Target, TnpV from Bacillaceae: MKNTLTYFKNKKGQLIPEIQTSNDPKYARPLGKWGKMALKYLQETNPIRFMELQMNGTLQEKMHKINDQAADKFLLIFDQLVEKDPAPITEDVLVKTRHLNHLKLQAEEFVRNEIYESLASQIPNDPY

Starting binder, a nanobody (VHH): EVQLLESGGGLVQPGGSLRLSCAASGRTSVVLAMGWFRQAPGKGREFVATIYLYFDFTYYGDSVKGRFTISRDNSKNTAYLQMNSLRAEDTAVYYCAASKRAYGSVYNPEFYDYWGQGTQVTVSS

Predicted structure:
């Protein structure tokens, strides 16, 4: 392959090609927390797939799609949890905040697990 | 069942700053997000900013991003809008809004269940 690829090194010491991942300006924006989580998980658990997506130019689009879908899913699940287990009616702000923080953590865990399961289902069998 | 009371509006020179407050009262335990819209004379209501009360999520309209900061003090059931580097085009009536939902478009007025009466902000040119 004739190419102009450049490389950078990730936290695990792996060489990652630096290629243009999208010409679409809507993907030039910073990645949100869910997309960063997905990217880190992909890099750490399937560097071959990470490199494939980077080299074929779809990495940023895929990470942004995961990010936006996860953000929407988190809010939907949080609303469902609040509906089933509403915050107590109290003047004590700390009691209310602890309750809603527990529901937030439950929603975050669900969404995180969905991201990881989705990315893991794309991992081919390791020949070794 | 939730009432919103805005304060902090007034007259300010271009480049100046103002801080708006919105105090929620009544059944405030149902409120999950608070935000601000504004309406200039002859224009529609424009999204300004929203903060979720129990998450680290804030949203800003494009015209105010980098100049305005939304924050909250849950112990006072109050949201704040710090407006810096004010311009003549920021002149408007500013409305506080609150939602009992987390899911939805924060940019859409229909997301919000409760509204204040508004406070005037005037930036003299």
């Amino acid at each position: 392959m004739k190419n102009t690829l450049t490389y950078f090194k990730n936290k695990k010491g792996q060489l990652i090609p630096e290629i243009q991942t999208s010409n679409d300006p809507k993907y030039a924006r910073p990645l949100g927390k869910w997309g960063k989580m997905a990217l880190k998980y992909l890099q750490e658990t399937n560097p071959i797939r990470f490199m494939e997506l980077q080299m074929n130019g779809t990495l940023q689009e895929k990470m942004h799609k995961i990010n936006d879908q996860a953000a929407d899913k988190f809010l939907l699940i949080f609303d469902q949890l609040v509906e089933k287990d509403p915050a107590p009616i109290t003047e004590d702000v700390l009691v209310k905040t602890r309750h809603l923080n527990h529901l937030k953590l439950q929603a975050e865990e669900f969404v995180r697990n969905e991201i990881y399961e989705s990315l893991a289902s794309q991992i081919p069998n390791d020949p070794y | 069942e939730v009432q919103l009371l805005e304060s902090g509006g007034g007259l300010v020179q271009p480049g100046g700053s103002l801080r708006l407050s919105c105090a929620a009262s009544g059944r405030t335990s149902v409120v999950l997000a608070m935000g601000w819209f504004r309406q200039a004379p002859g224009k529609g209501r424009e999204f300004v900013a929203t903060i979720y009360l129990y998450f680290d999520f804030t949203y800003y309209g494009d015209s105010v991003k980098g100049r305005f900061t939304i924050s909250r003090d849950n112990s006072k059931n109050t949201a704040y809008l710090q407006m810096n580097s004010l311009r003549a085009e920021d002149t408007a009536v500013y409305y506080c809004a609150a939602s009992k939902r987390a899911y939805g478009s924060v940019y859409n007025p229909e997301f919000y269940d409760y509204w204040g009466q508004g406070t005037q902000v005037t930036v003299s040119s």

Numbering runs sequentially along each chain, with no antibody scheme applied. The site on TnpV is mostly helical. One stretch offers the hydrophobic F74, L75, L76, F78 and V82 alongside the acidic D72 and D79. A loop from A87 to E91 leads to a second helical stretch bearing V93, L94, K96, T97, L100, N101 and K104.

At the start, the binder's CDR1 sets S29 against target K96 and L32 against target F78. In CDR2, Y52 rests on target L75, while Y54 hydrogen-bonds to target K96 and lies against L100. Binder F55 and F57 both cover target F74 and L75, with F55 also reaching F78 and K104. In CDR3, A102 and Y103 make backbone hydrogen bonds to target D79, and Y103 sits on target L75 and L76.

All structures and binding outcomes here are computed predictions, not measurements. Each round mutates the incumbent, the best design so far.

## Round 1: F57->L

Provided F57->L is present, the binder's hold on the target is predicted to tighten. The phenylalanine in CDR2 lies against target F74 and L75, whereas the leucine only grazes L75. Less contact does not by itself explain a gain, though the large ring may be an awkward fit here. The mutation is carried forward.

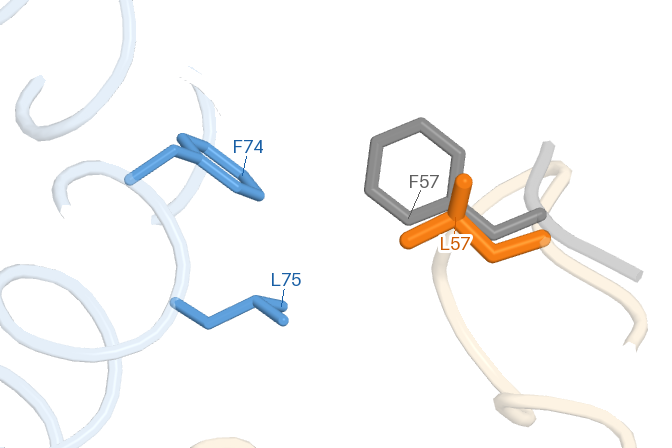
F57->L beside target F74 and L75, with the old side chain gray, the new one orange and target residues blue. Here and below, any dashes link polar atoms that lie close in one sampled model; the description keeps to bonds found in a majority of the models.

## Round 2: T28->K and Y103->R

In terms of binding the target, T28->K with Y103->R is predicted to make the binder superior to the incumbent. In CDR3, tyrosine and arginine alike lie along target L75 and L76 and keep the backbone hydrogen bond to D79, but arginine turns a simple contact with target D72 into a salt bridge. In CDR1, T28 brushes target K96, and K28 finds no lasting partner. Nearby, binder V30 gains contact with target L100 as binder S29 loosens from K96.

The salt bridge is an attractive explanation, but the mutations arrive together and neither can take sole credit. Both are kept.

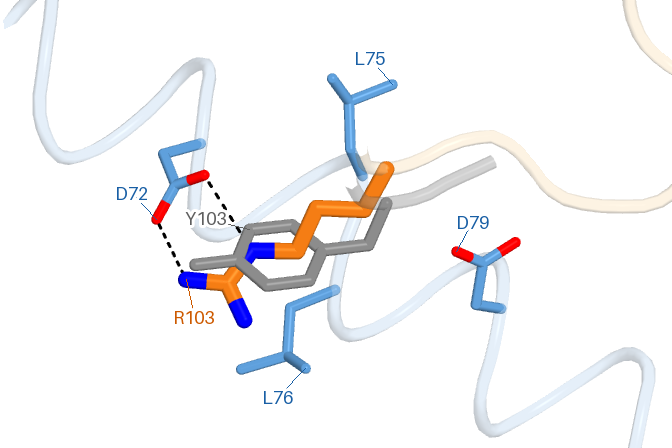
Y103->R with target D72, L75, L76 and D79.

## Round 3: Y54->F

With Y54->F in place, the modelled binder plausibly binds far worse. This CDR2 tyrosine rests on target T97 and L100, and the variant cannot be placed on the target with confidence. Only the hydroxyl is removed, which suggests that it matters in these partly polar surroundings, although no hydrogen bond from it is evident in the incumbent. Y54 stays.

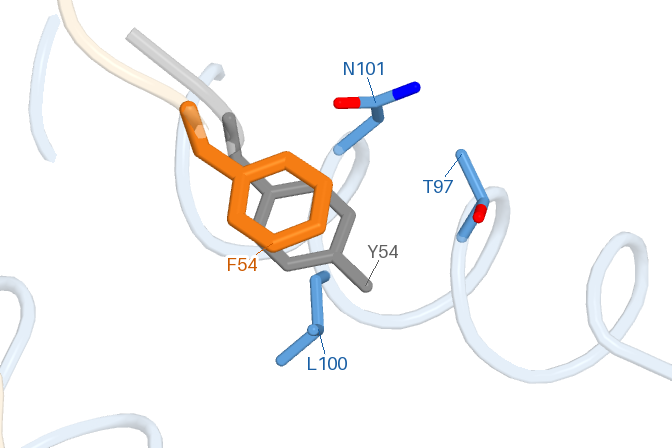
Y54->F with target T97, L100 and N101.

## Round 4: R101->H

R101->H leaves the predicted hold far looser than the incumbent's. Binder R101, in CDR3, only skims target D79, and the histidine variant has no reliable docked position. So light a contact hardly explains the loss. Arginine may offer longer-range attraction to the acidic patch, which a shorter, mostly neutral histidine would not. The incumbent stands.

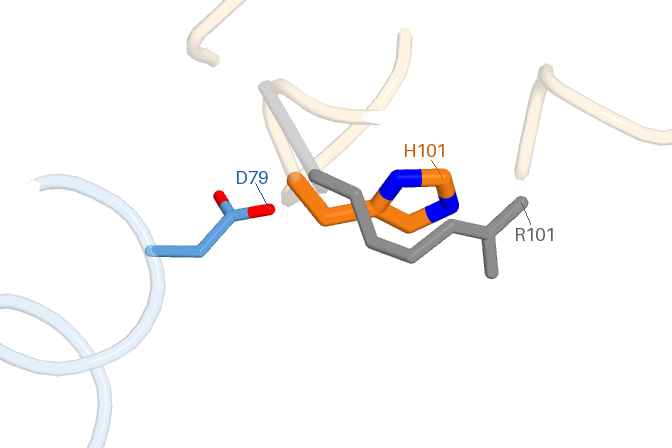
R101->H near target D79.

## Round 5: F111->L

Predicted affinity for the F111->L variant drops sharply. Neither side chain at this CDR3 position makes sustained contact with the target, so the contacts give no explanation. The ring may support the loop's shape from within the nanobody. F111 is retained.

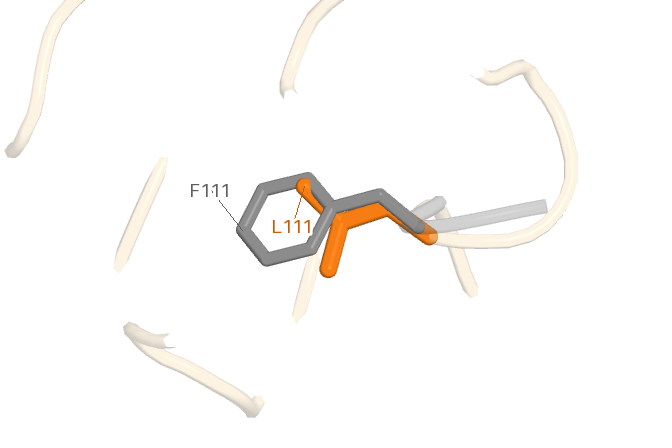
F111->L, with no target residue close enough to draw.

## Round 6: R103->S

After R103->S, the binder is expected to hold the target more loosely than the incumbent does. Serine still meets target L75 and L76 and preserves the backbone hydrogen bond to D79, but the salt bridge to D72 is gone. This single change supports the inference that a long, positive side chain earns its place by reaching that aspartate. R103 stays.

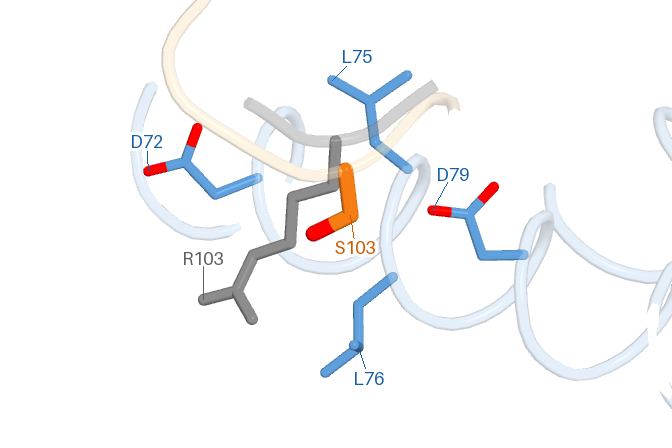
R103->S with target D72, L75, L76 and D79.

## Round 7: L32->Y

Once L32->Y is present, the predicted hold loosens greatly. The CDR1 leucine nestles against target F78, and with tyrosine no trustworthy complex emerges. A larger, rigid ring with a polar tip may not fit this hydrophobic spot. The mutation is dropped.

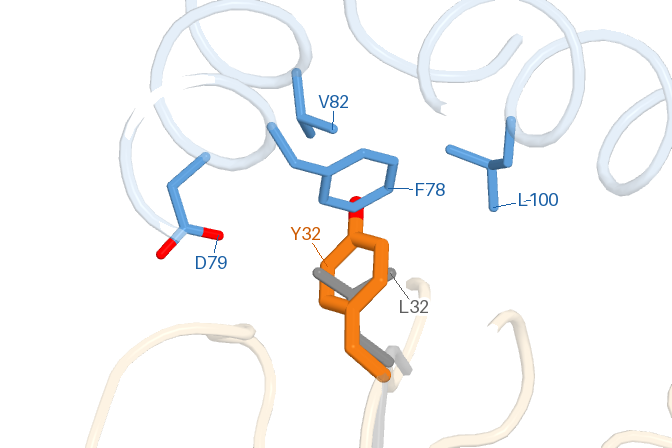
L32->Y with target F78, D79, V82 and L100.

## Round 8: S29->R and Y54->D

As a binder, the variant with S29->R and Y54->D is predicted to be far inferior to the incumbent. Binder S29 lightly touches target K96, and binder Y54 covers target T97 and L100. After the change, the binding position is uncertain. Arginine would bring positive charge close to a lysine, and aspartate would replace a ring with a charge beside a leucine. Either could be costly, and their effects cannot be separated. Neither is kept.

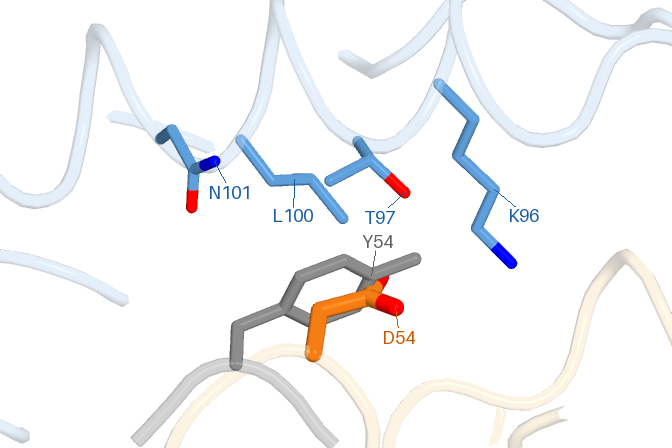
Y54->D with target K96, T97, L100 and N101.

## Round 9: Y54->P

With Y54->P, the binder is computed to bind far worse. The tyrosine's contacts with target T97 and L100 give way to a complex that cannot be modelled reliably. Proline lacks both ring breadth and hydroxyl, and it restricts the backbone, so it may also distort CDR2. The incumbent is unchanged.

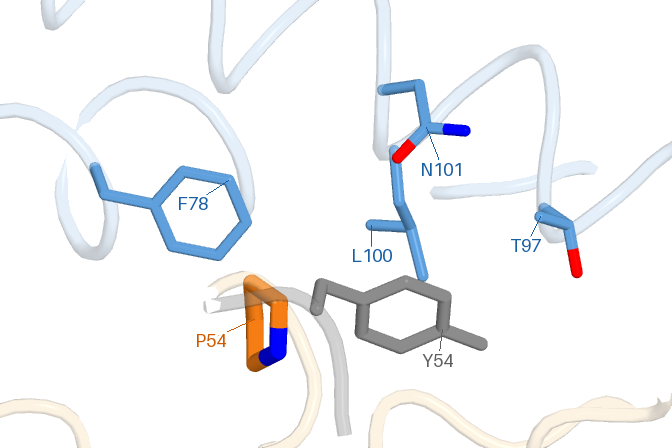
Y54->P, laid onto the earlier design's pose, with target F78, T97, L100 and N101.

## Round 10: R27->D and L32->M

R27->D and L32->M together leave the modelled grip much weaker. In the incumbent's CDR1, R27 lies against target E91 and L32 against target F78, while the variant settles into no dependable arrangement. Aspartate could be repelled by the glutamate, and flexible methionine could fit less snugly than leucine. The blame cannot be assigned, and both are discarded.

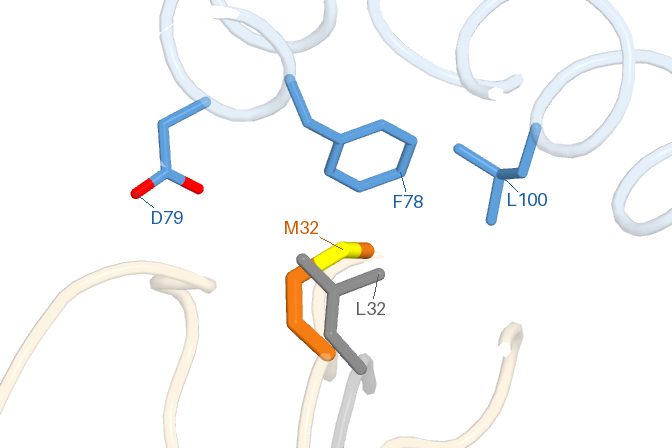
L32->M with target F78, D79 and L100.

## Round 11: L32->I

Predicted affinity falls steeply for the L32->I variant. Where leucine meets target F78, isoleucine yields no convincing complex. The two share size and hydrophobicity but branch at different carbons, so this position appears to depend on exact shape, a reading that also fits the tyrosine and methionine variants. L32 stays.

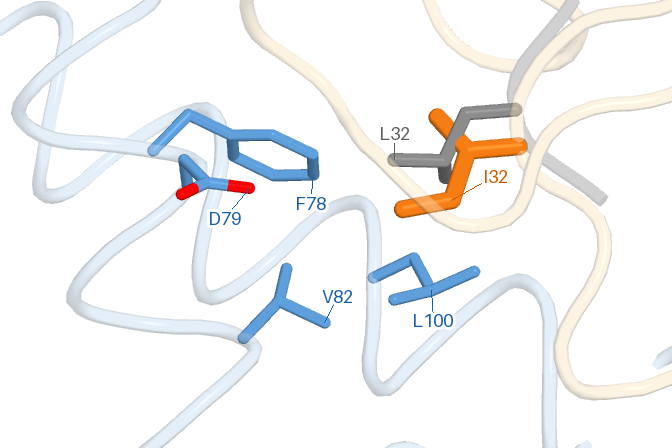
L32->I with target F78, D79, V82 and L100.

## Round 12: R27->G

After R27->G, the binder is predicted to hold on about as tightly as the incumbent does. Glycine gives up the arginine's contact with target E91, while neighbouring binder K28 comes to rest on target I89. The arginine side chain seems dispensable here, or the new contact makes up for it. The incumbent keeps R27.

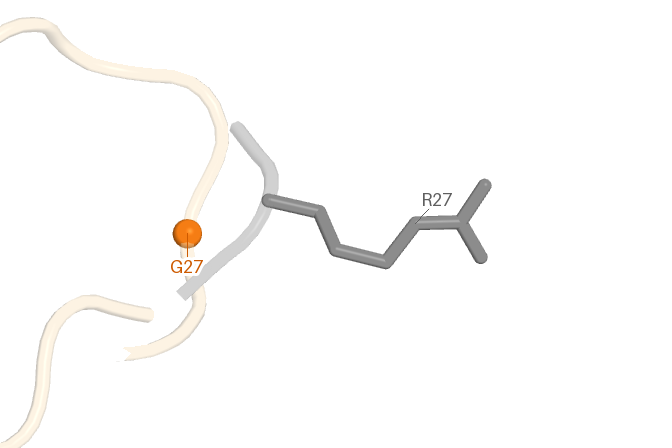
R27->G, with the old binder laid onto the new pose and no target residue close enough to draw.

## Round 13: F55->V

Provided F55->V is present, the hold is expected to tighten. In CDR2, phenylalanine spans target F74, L75, F78 and K104, whereas valine touches only F74. Meanwhile binder R27 gains contact with target I89 and T90, including a hydrogen bond between its backbone and that of T90. Removing bulk may let the nanobody settle with CDR1 closer to the target's loop. This variant becomes the incumbent.

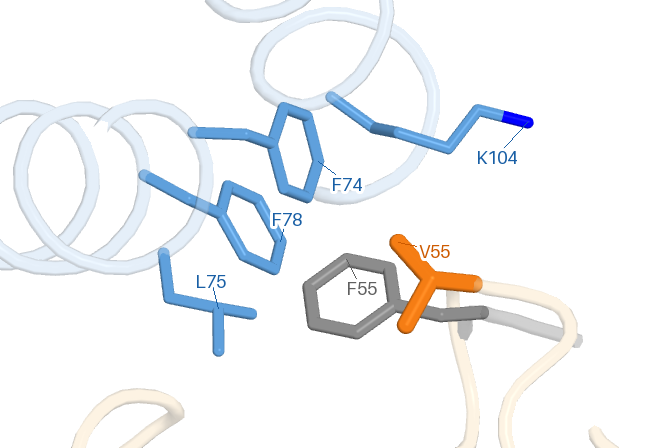
F55->V with target F74, L75, F78 and K104.

## Round 14: Y54->F and L57->R

For binding the target, Y54->F with L57->R is predicted to make the binder inferior to the incumbent. F54 keeps the contacts that Y54 now has with target F78, T97, L100 and N101. Binder L57 has no persistent partner, while R57 reaches target L75 and hydrogen-bonds to the backbone of target A71. The contacts do not explain the decline. Round 3 casts suspicion on the missing hydroxyl, but this pair alone cannot settle it. Neither mutation is adopted.

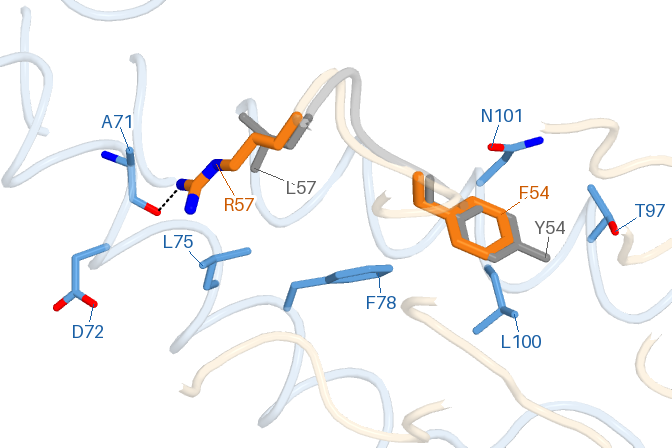
Y54->F and L57->R with target A71, D72, L75, F78, T97, L100 and N101.

## Round 15: L57->R

With L57->R alone, the modelled binder plausibly binds about the same. Unlike the leucine, arginine lies against target A71 and L75 and hydrogen-bonds to the A71 backbone. The cost of ordering a flexible side chain may offset these contacts. The result points to Y54->F as the likely source of the loss in round 14. L57 stays.

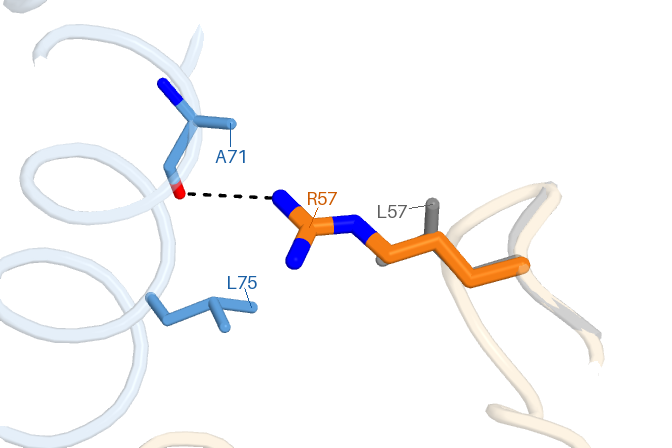
L57->R with target A71 and L75.

## The final design

The best design comes from round 13 and carries T28->K, F55->V, F57->L and Y103->R. It is predicted to bind far better than the start, with moderate confidence in the modelled interface.

Final sequence: EVQLLESGGGLVQPGGSLRLSCAASGRKSVVLAMGWFRQAPGKGREFVATIYLYVDLTYYGDSVKGRFTISRDNSKNTAYLQMNSLRAEDTAVYYCAASKRARGSVYNPEFYDYWGQGTQVTVSS

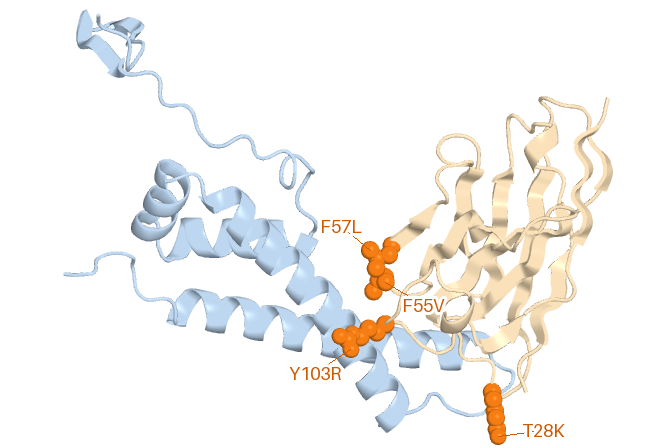
The final complex, with the target pale blue, the binder pale orange and side chains that differ from the start as orange spheres.

## What this target wants

The predictions favor a hydrophobic centre in which binder L32 and Y54 both meet target F78 and L100, with binder V30 also on L100. Position 32 appears to need leucine's shape, and position 54 the whole tyrosine, hydroxyl included.

On one flank, they favor a long, positive side chain at binder 103, lying over target L75 and L76 and pairing with D72, while the backbone of binder A102 and R103 bonds to target D79. On the other, CDR1 follows the target's I89 to E91 loop and hydrogen-bonds to K96, largely through backbone atoms. Framework residues add support, with binder N74 at target T97 and binder N77 at target V93.

The predictions disfavor phenylalanine at binder 55 and 57, where valine and leucine do better despite touching less, and arginine serves equally at 57. They also argue against replacing binder R101 or F111 just because these make little or no contact with the target.